Designing a nanobody against RadC

The target was the DNA repair protein RadC from Flavobacteriaceae, possibly a single domain of it. The site was a largely hydrophobic patch of strands bordered by loops and helices, with charged residues at its rim.

Target sequence: MFYQNWDIDQLYLQESFKVMLLNNANRVKGIFEVSKGGITGTLVDVRIIFGVALKSMTTAMILAHNHPSGTLKPSMPDRTLTVKIQKAAEFLDIKLLDHLIISPYSEYFSFADEGIL

Starting nanobody: EVQLVESGGGLVQAGGSLGLSCSASGLRSGILIMGWYRQAPGKQREFVARIIGKSTINYADTVKGRFTISRDNAKNTVYLQMNSLKPEDTAVYYCSSIDLDFDEYWGQGTLVTVSS

Here is the predicted structure of the unmutated complex.
Amino acid sequence: MFYQNWDIDQLYLQESFKVMLLNNANRVKGIFEVSKGGITGTLVDVRIIFGVALKSMTTAMILAHNHPSGTLKPSMPDRTLTVKIQKAAEFLDIKLLDHLIISPYSEYFSFADEGIL
Amino acid sequence: EVQLVESGGGLVQAGGSLGLSCSASGLRSGILIMGWYRQAPGKQREFVARIIGKSTINYADTVKGRFTISRDNAKNTVYLQMNSLKPEDTAVYYCSSIDLDFDEYWGQGTLVTVSS
């Protein structure tokens, strides 16, 4: 008997990009999802990130996104986005503490731990 | 099911030192961030220190140079060494962790009292 030619989950690989917002008086103040869908997360709009951060009186942030494939190595767009966010944060007196890439297998890559932040 | 248990609180004279520890159990995924917060009577809970991943450490300005955070990944334990304690350090100290699913967990707190 012929069934569907492919696993439906493979057609809907989901990548989400999240930002943790921190201030000096509080722990993680909020986690918000900036984008969903796509394989890389290159659709992240930096203006949205800092619009929320400024309204929240944010002093530090942590970036995180997942690679549904399990690949932990950052892509070139991931690296370019991280540099762009880091520079914007510096101008606004917000510290970018890390950018984390999460796998579905309980593993992660940290830009800070690897010395590229 | 996830439990964070703080220990090491107590009474200490100003200028003294005290070490806190916090053990995590029941975790479903790995720990990404471990940290310490404190709440003094009549005040809001405030950040003290955190470790992100292996190497990124942050301190609140009010404790820099006096407090040291560290972790033992094999034991899922985080420590806070508090030196040169002041009466304003009196608070309930809470351990927190964030796992790889970005879920946040809190301990029950341990009281630190610094007498003048």

Structures were modelled, and every effect on binding was a computational judgment of the predicted interface, never a measurement. Residues were numbered sequentially along each chain, not by an antibody scheme. All changes were made to the binder, and each variant was compared with the template, the best design up to that point.

The first variant changed serine 29 to methionine, serine 55 to glycine and isoleucine 98 to valine. Binder Ser29 had grazed target Ser106, Ser55 had hydrogen bonded to target Asp113, and Ile98 had rested on target Met20. The calculation disfavored it. Met29 added nothing and Val98 kept its contact, but Gly55 lost the bonds to Asp113, the likeliest cost.

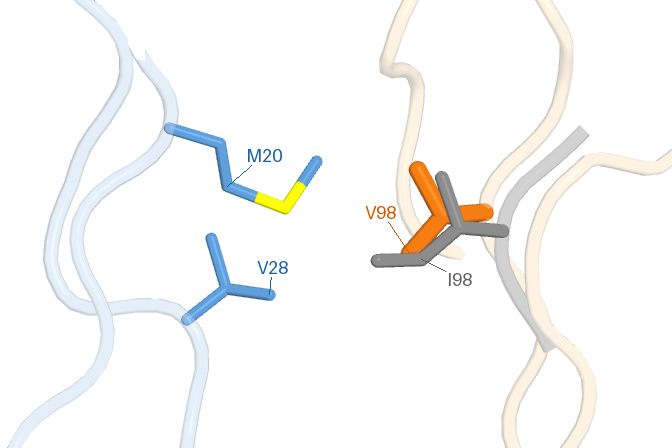
Isoleucine 98 to valine near target Met20 and Val28, with the old side chain gray, the new one orange and target residues blue. In every panel, a dashed line is a polar contact in that particular model; a bond that most other predictions lack is treated as absent in the text.

Next came isoleucine 52 to histidine and asparagine 58 to isoleucine. Both old residues had touched target Leu97, and Ile52 also target Ile62 and Asp98. This was a poorer predicted binder. His52 held only Leu97, as did Ile58, suggesting that a polar ring suited this greasy spot badly. Binder Glu104 also lost its salt bridge to target Arg27.

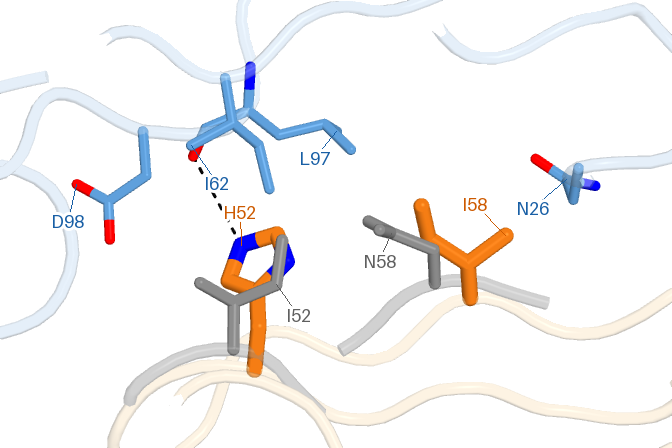
Isoleucine 52 to histidine and asparagine 58 to isoleucine, with target Ile62, Leu97 and Asp98.

Isoleucine 52 to methionine was combined with threonine 56 to serine and phenylalanine 102 to arginine. Binder Ile52 had lain on target Ile62, Leu97 and Asp98, Thr56 had only skirted the site, and Phe102 had sat among target Lys18, Ile31, Ala64 and Ile102. The predicted loss was large, and no reliable binding mode emerged. A positive charge in that mostly nonpolar pocket was a plausible cause, though not an isolated one.

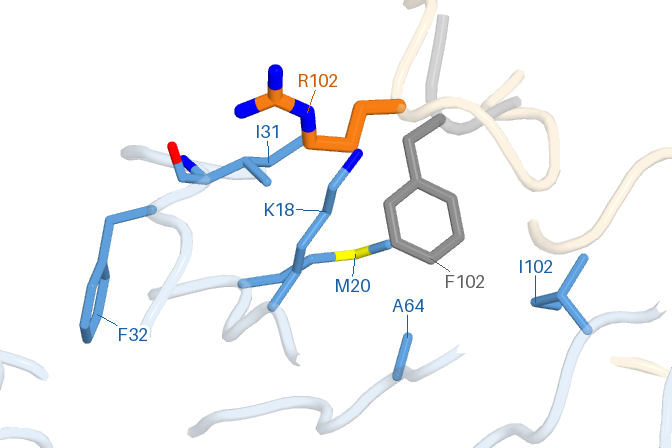
Phenylalanine 102 to arginine, overlaid on the earlier pose, with target Lys18, Ile31, Ala64 and Ile102.

Another variant changed isoleucine 33 to phenylalanine, asparagine 58 to glutamate and leucine 100 to arginine. The old residues had contacted target Met20, Leu97, and Ser106 with Tyr108, respectively. It underperformed in silico. Phe33 moved to target Ile62 and Glu58 paired with target Lys95, but Arg100 made only glancing contacts. The salt bridge apparently did not repay the lost packing.

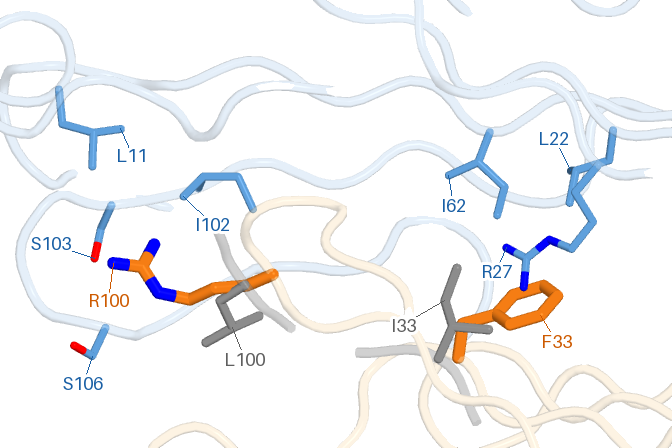
Leucine 100 to arginine and isoleucine 33 to phenylalanine, with target Ile62, Ile102 and Ser106.

Glycine 30 to isoleucine, leucine 32 to methionine and glycine 53 to alanine followed. Binder Gly30 had lacked a steady contact, Leu32 had lain against target Leu100 and Tyr108, and Gly53 had brushed target Tyr108 and Asp113. The calculation favored this variant, which became the template. Ile30 covered target Ser106 and Tyr108, Ala53 also met Tyr108, and Met32 kept target Leu100. Binder Tyr37 and Phe47 engaged target Asn26. Side chains in place of glycines probably filled space around the tyrosine ring.

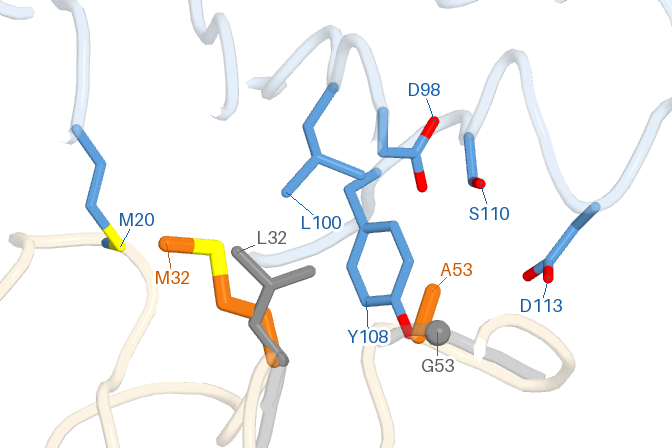
Leucine 32 to methionine and glycine 53 to alanine, with target Leu100, Tyr108 and Asp113.

Isoleucine 30 to glycine and alanine 53 to glycine then removed those side chains from target Tyr108 while retaining binder Met32. A predicted loss resulted. Both glycines barely reached the target, implying that at least one of the removed side chains mattered.

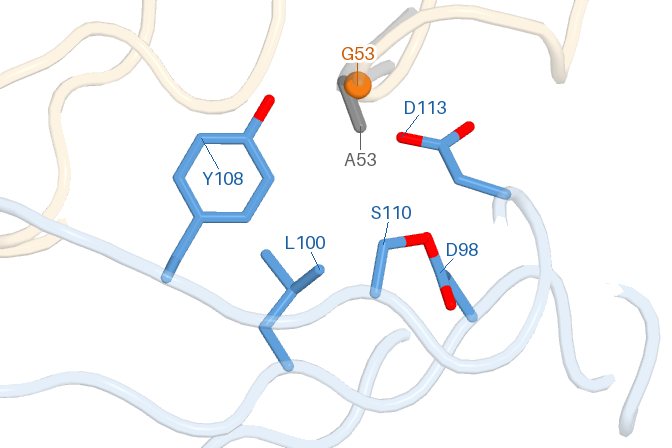
Alanine 53 to glycine, with target Tyr108 and Asp113.

Lysine 54 to histidine and serine 55 to aspartate altered residues hydrogen bonded to target Asp113, while asparagine 58 to isoleucine replaced one grazing target Leu97. This was a far poorer predicted binder. The backbone bonds survived and Ile58 settled on Leu97, but Asp55 put a negative charge beside Asp113, where repulsion probably replaced the serine's hydrogen bond.

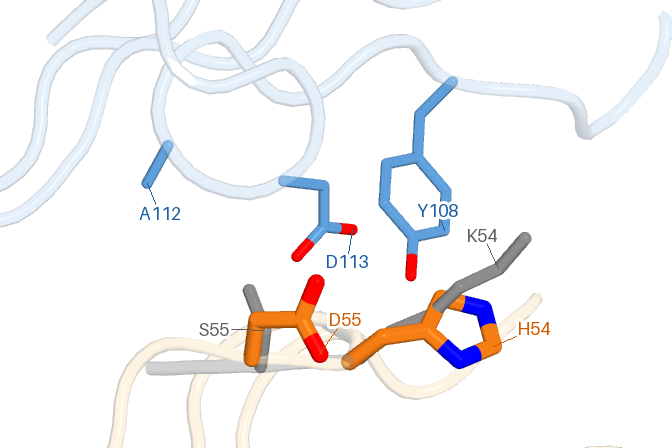
Lysine 54 to histidine and serine 55 to aspartate, with target Ala112 and Asp113.

The next changes were isoleucine 30 to leucine, at target Ser106 and Tyr108, and isoleucine 98 to histidine, at target Met20. Predicted binding was essentially unchanged. Leu30 kept Tyr108 and His98 kept Met20, so both positions seemed to have some latitude.

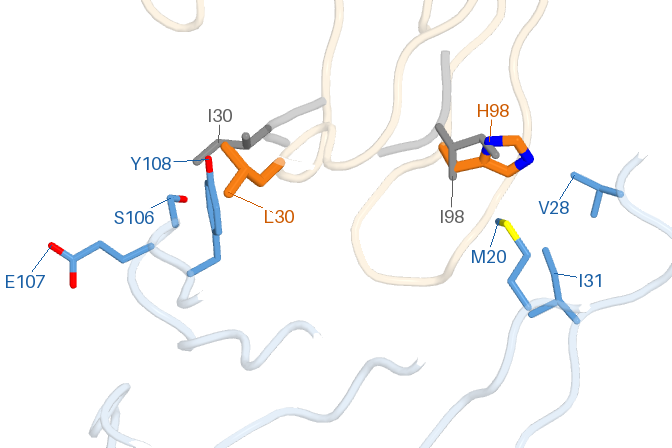
Isoleucine 30 to leucine and isoleucine 98 to histidine, with target Met20, Ser106 and Tyr108.

Serine 55 to tryptophan was paired with threonine 56 to leucine. The serine had bonded to target Asp113, and the threonine had brushed target Leu97, Ala112 and Asp113. The calculation strongly disfavored the pair and could not place the binder confidently. The bulky indole may have crowded a turn suited to a small hydroxyl.

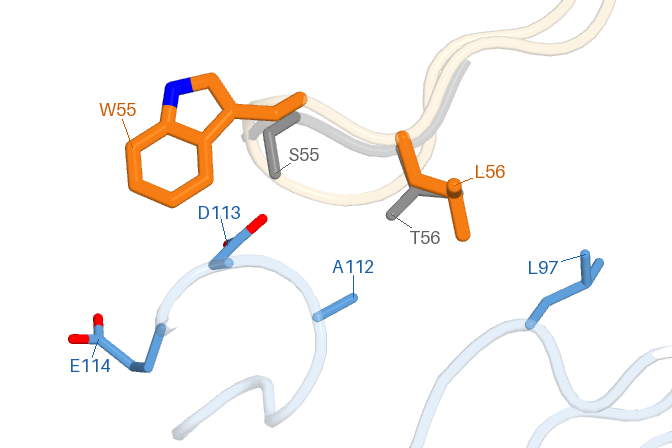
Serine 55 to tryptophan and threonine 56 to leucine, with target Leu97, Ala112 and Asp113.

Isoleucine 52 to methionine returned, now with aspartate 101 to glutamate. The isoleucine had contacted target Ile62, Leu97 and Asp98, and the aspartate nothing steadily. The variant badly underperformed in silico. Met52 lost Asp98, and Glu101 found no partner. A branched side chain may have fitted position 52 better, but the contacts did not explain so large a drop.

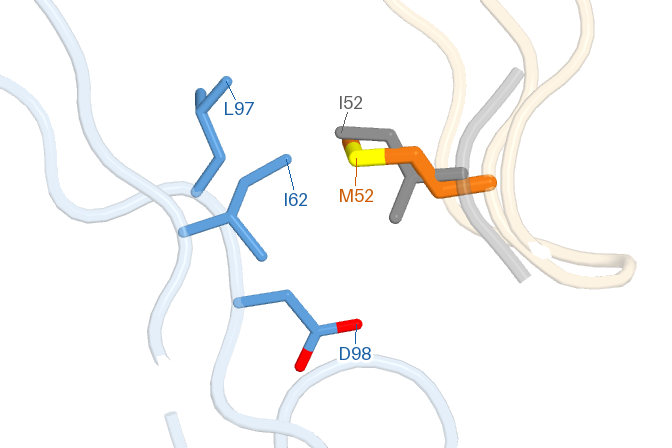
Isoleucine 52 to methionine, with target Ile62, Leu97 and Asp98.

Alanine 53 to tyrosine and serine 55 to glycine replaced residues contacting target Tyr108 and Asp113, respectively. A large predicted loss followed, with no dependable pose. Crowding at position 53 and removal of the serine hydroxyl could both have contributed.

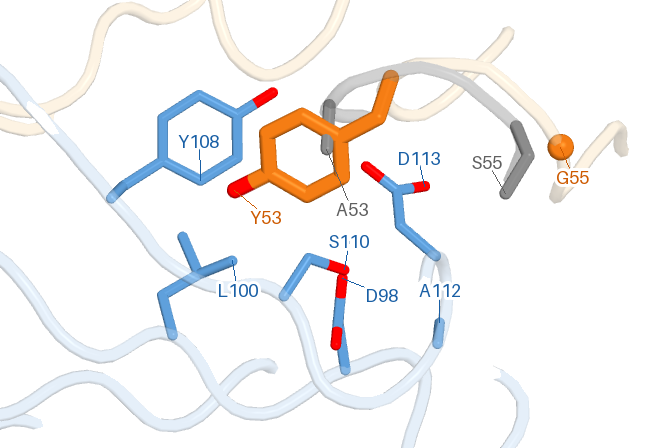
Alanine 53 to tyrosine and serine 55 to glycine, with target Tyr108 and Asp113.

Methionine 32 to leucine, on target Leu100, was tried with phenylalanine 102 to tryptophan, among target Met20, Ile31 and Ala64. The calculation showed no clear preference. Leu32 added target Tyr108 and Trp102 added target Ile102, but binder Ile30 left Tyr108 and the framework contacts to target Asn26 disappeared. These effects perhaps cancelled.

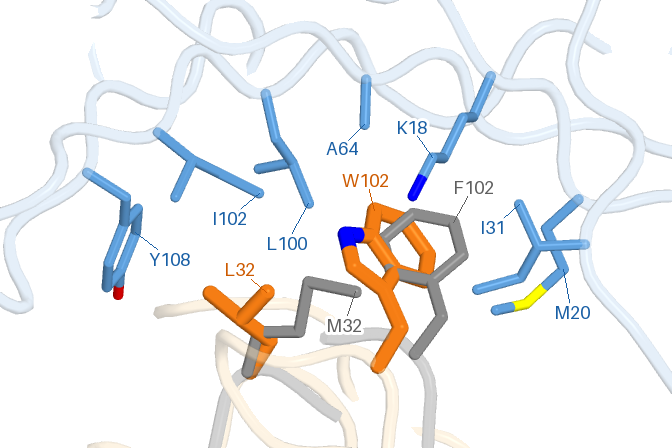
Phenylalanine 102 to tryptophan and methionine 32 to leucine, with target Met20, Ile31, Leu100 and Tyr108.

In CDR3, leucine 100 to isoleucine accompanied aspartate 101 to leucine. The old leucine had lain on target Ile102, Ser106 and Tyr108, whereas the aspartate had no steady partner. This better predicted binder became the template. Ile100 gave up Tyr108, but Leu101 nestled against target Trp6, Ile8 and Leu11 and formed a backbone-to-backbone hydrogen bond with Trp6. Binder Phe102 also reached Trp6, and Met32 gained target Ile102 and Tyr108. Engaging the hydrophobic N-terminal segment probably drove the gain.

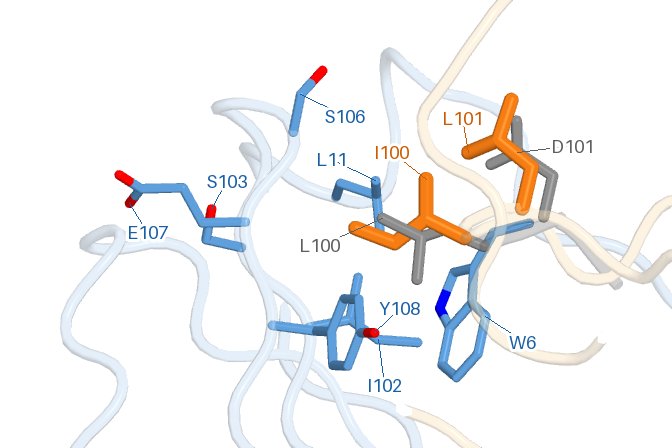
Leucine 100 to isoleucine and aspartate 101 to leucine, with target Trp6, Leu11, Ile102 and Ser106.

Isoleucine 100 to leucine, at target Ile102 and Ser106, was then joined by aspartate 103 to asparagine, whose old side chain had hydrogen bonded to target Asn5. The variant performed about equally in silico. All these contacts persisted, suggesting that the bond to Asn5 needed no charge.

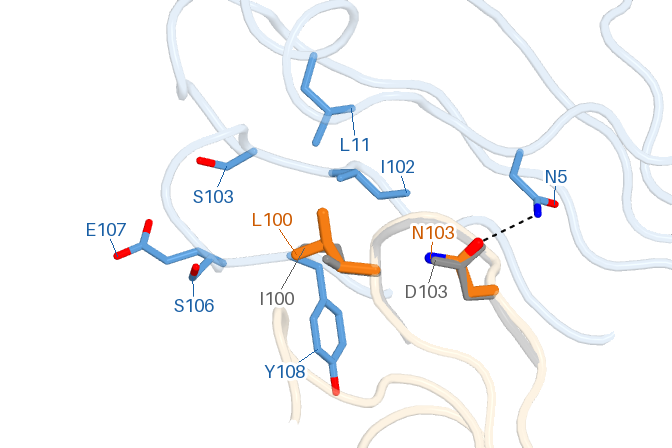
Isoleucine 100 to leucine and aspartate 103 to asparagine, with target Asn5, Ile102 and Ser106.

Methionine 32 to isoleucine and alanine 53 to tyrosine came next. Both old residues had touched target Tyr108, the methionine also target Leu100 and Ile102. The calculation heavily disfavored them. The pose shifted, Ile32 kept only target Leu100, and binder Ile52 lost target Ile62 and Asp98. Tyr53 still met Tyr108, but its bulk may have displaced the binder.

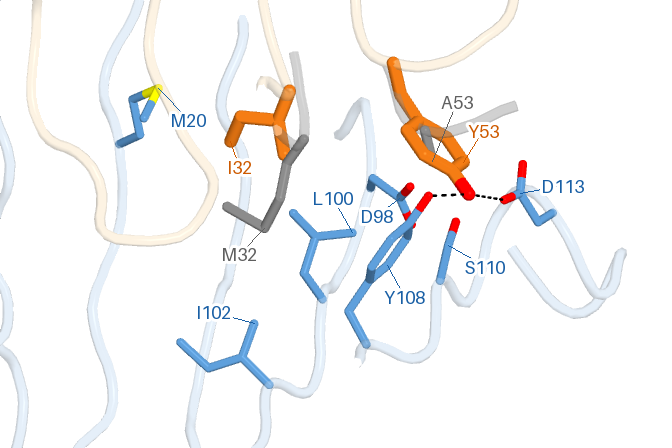
Alanine 53 to tyrosine and methionine 32 to isoleucine, with target Leu100, Ile102 and Tyr108.

Isoleucine 100 to leucine was repeated, this time with glutamate 104 to isoleucine. The old isoleucine had contacted target Ile102 and Ser106, and the glutamate had only grazed target Tyr3 and Val28. The variant outperformed the template in silico and replaced it. Ile104 packed against Tyr3 and Val28, binder Leu100 regained target Tyr108, and binder Phe102 made a backbone bond to target Asn5. Since leucine 100 had brought no gain alongside Asn103, the nonpolar side chain at 104 was the likelier contributor.

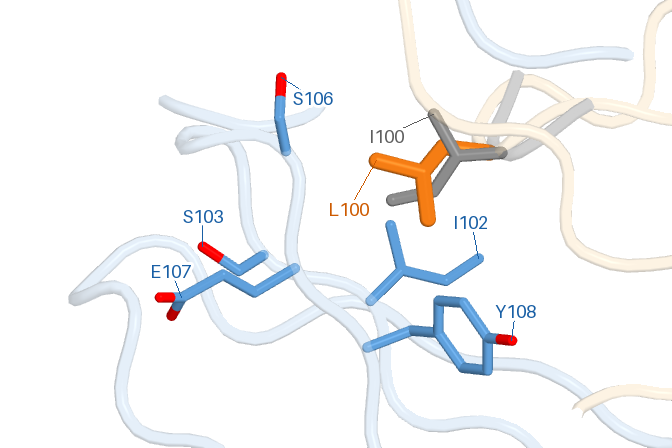
Isoleucine 100 to leucine, with target Ile102, Ser106 and Tyr108.

Arginine 50 to threonine and leucine 101 to tyrosine followed. The arginine had hydrogen bonded to the side chain and backbone of target Asn26, and the leucine had lain on target Trp6, Asp7 and Leu11. The outcome was a predicted loss. Tyr101 kept those contacts and added target Ile8, but Thr50 hardly reached Asn26, and binder Phe102 lost its bond to target Asn5. The missing hydrogen bonds were the more likely explanation.

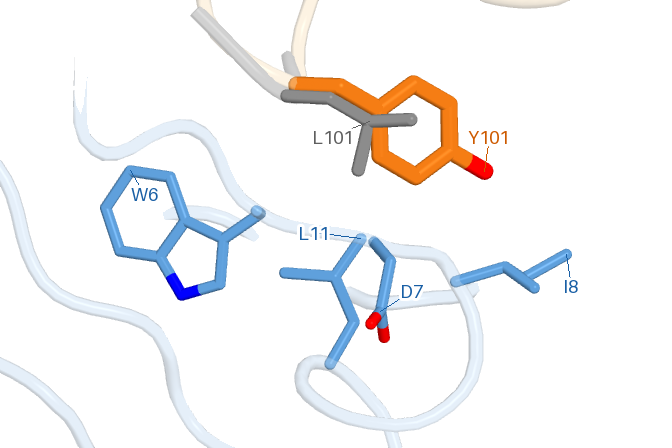
Leucine 101 to tyrosine, with target Trp6, Asp7, Ile8 and Leu11.

Asparagine 58 to glutamate, at the edge of target Leu97, was combined with leucine 101 to aspartate, at target Trp6, Asp7 and Leu11. This gave a much poorer predicted binder. Glu58 leaned on Leu97, but Asp101 lost all steady contact, and binder Met32 left target Ile102 and Tyr108. A carboxylate seemed ill suited to a hydrophobic patch beside Asp7.

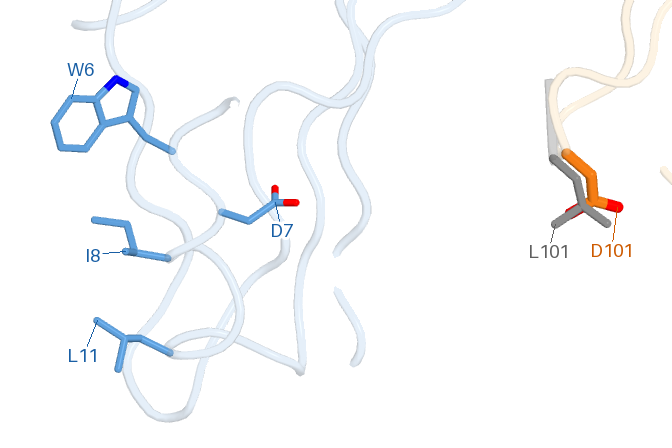
Leucine 101 to aspartate, with target Trp6, Asp7, Ile8 and Leu11.

Asparagine 58 to alanine and isoleucine 98 to valine trimmed residues that had brushed target Leu97 and rested on target Met20, respectively. The calculation favored the variant, making it the template. Ala58 had no steady contact, Val98 stayed on Met20, and binder Arg50 lost its bond to the backbone of target Asn26. The contacts did not account for the gain.

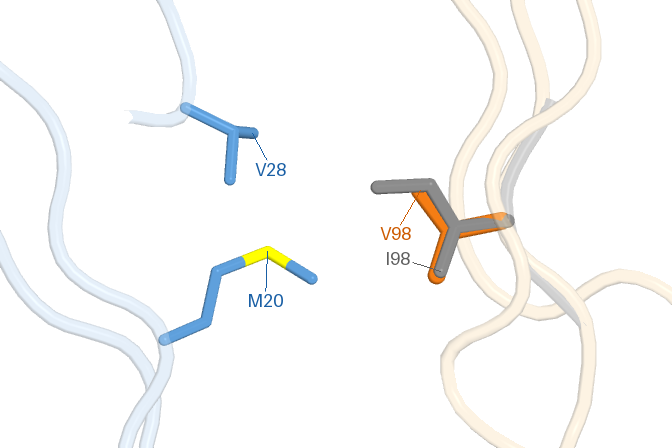
Isoleucine 98 to valine, with target Met20 and Val28.

That variant was the best overall, a far better predicted binder than the start, with a confidently modelled interface. It carried binder Ile30, Met32, Ala53, Ala58, Val98, Leu101 and Ile104.

Final nanobody: EVQLVESGGGLVQAGGSLGLSCSASGLRSIIMIMGWYRQAPGKQREFVARIIAKSTIAYADTVKGRFTISRDNAKNTVYLQMNSLKPEDTAVYYCSSVDLLFDIYWGQGTLVTVSS

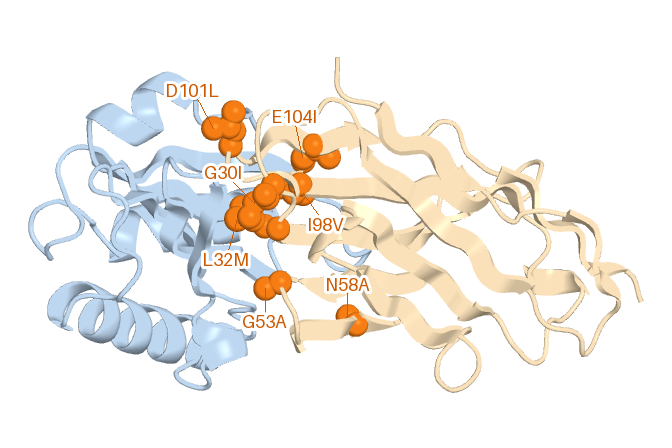
The final complex, with the target pale blue, the binder pale orange and side chains differing from the start as orange spheres.

The predictions favored broad hydrophobic coverage of this target. Binder positions 30, 32 and 100 suited aliphatic side chains or methionine around target Tyr108, with a small alanine at 53. Isoleucine at 52 covered target Ile62 and Leu97, valine at 98 sufficed for target Met20, and an aromatic at 102 occupied the pocket by target Ile31 and Ala64. Nonpolar residues at 101 and 104 extended the interface to target Trp6, Leu11, Tyr3 and Val28. At the rim, the predictions favored hydrogen bonds from binder Ser55 to target Asp113, Arg50 to target Asn26, and aspartate or asparagine at 103 to target Asn5. Although the changes were never tested singly, the calculation disfavored variants with arginine at 100 or 102, an acid at 55, a return to aspartate at 101, bulky aromatics at 53 or 55, or a replacement for Ile52, Ser55 or Arg50.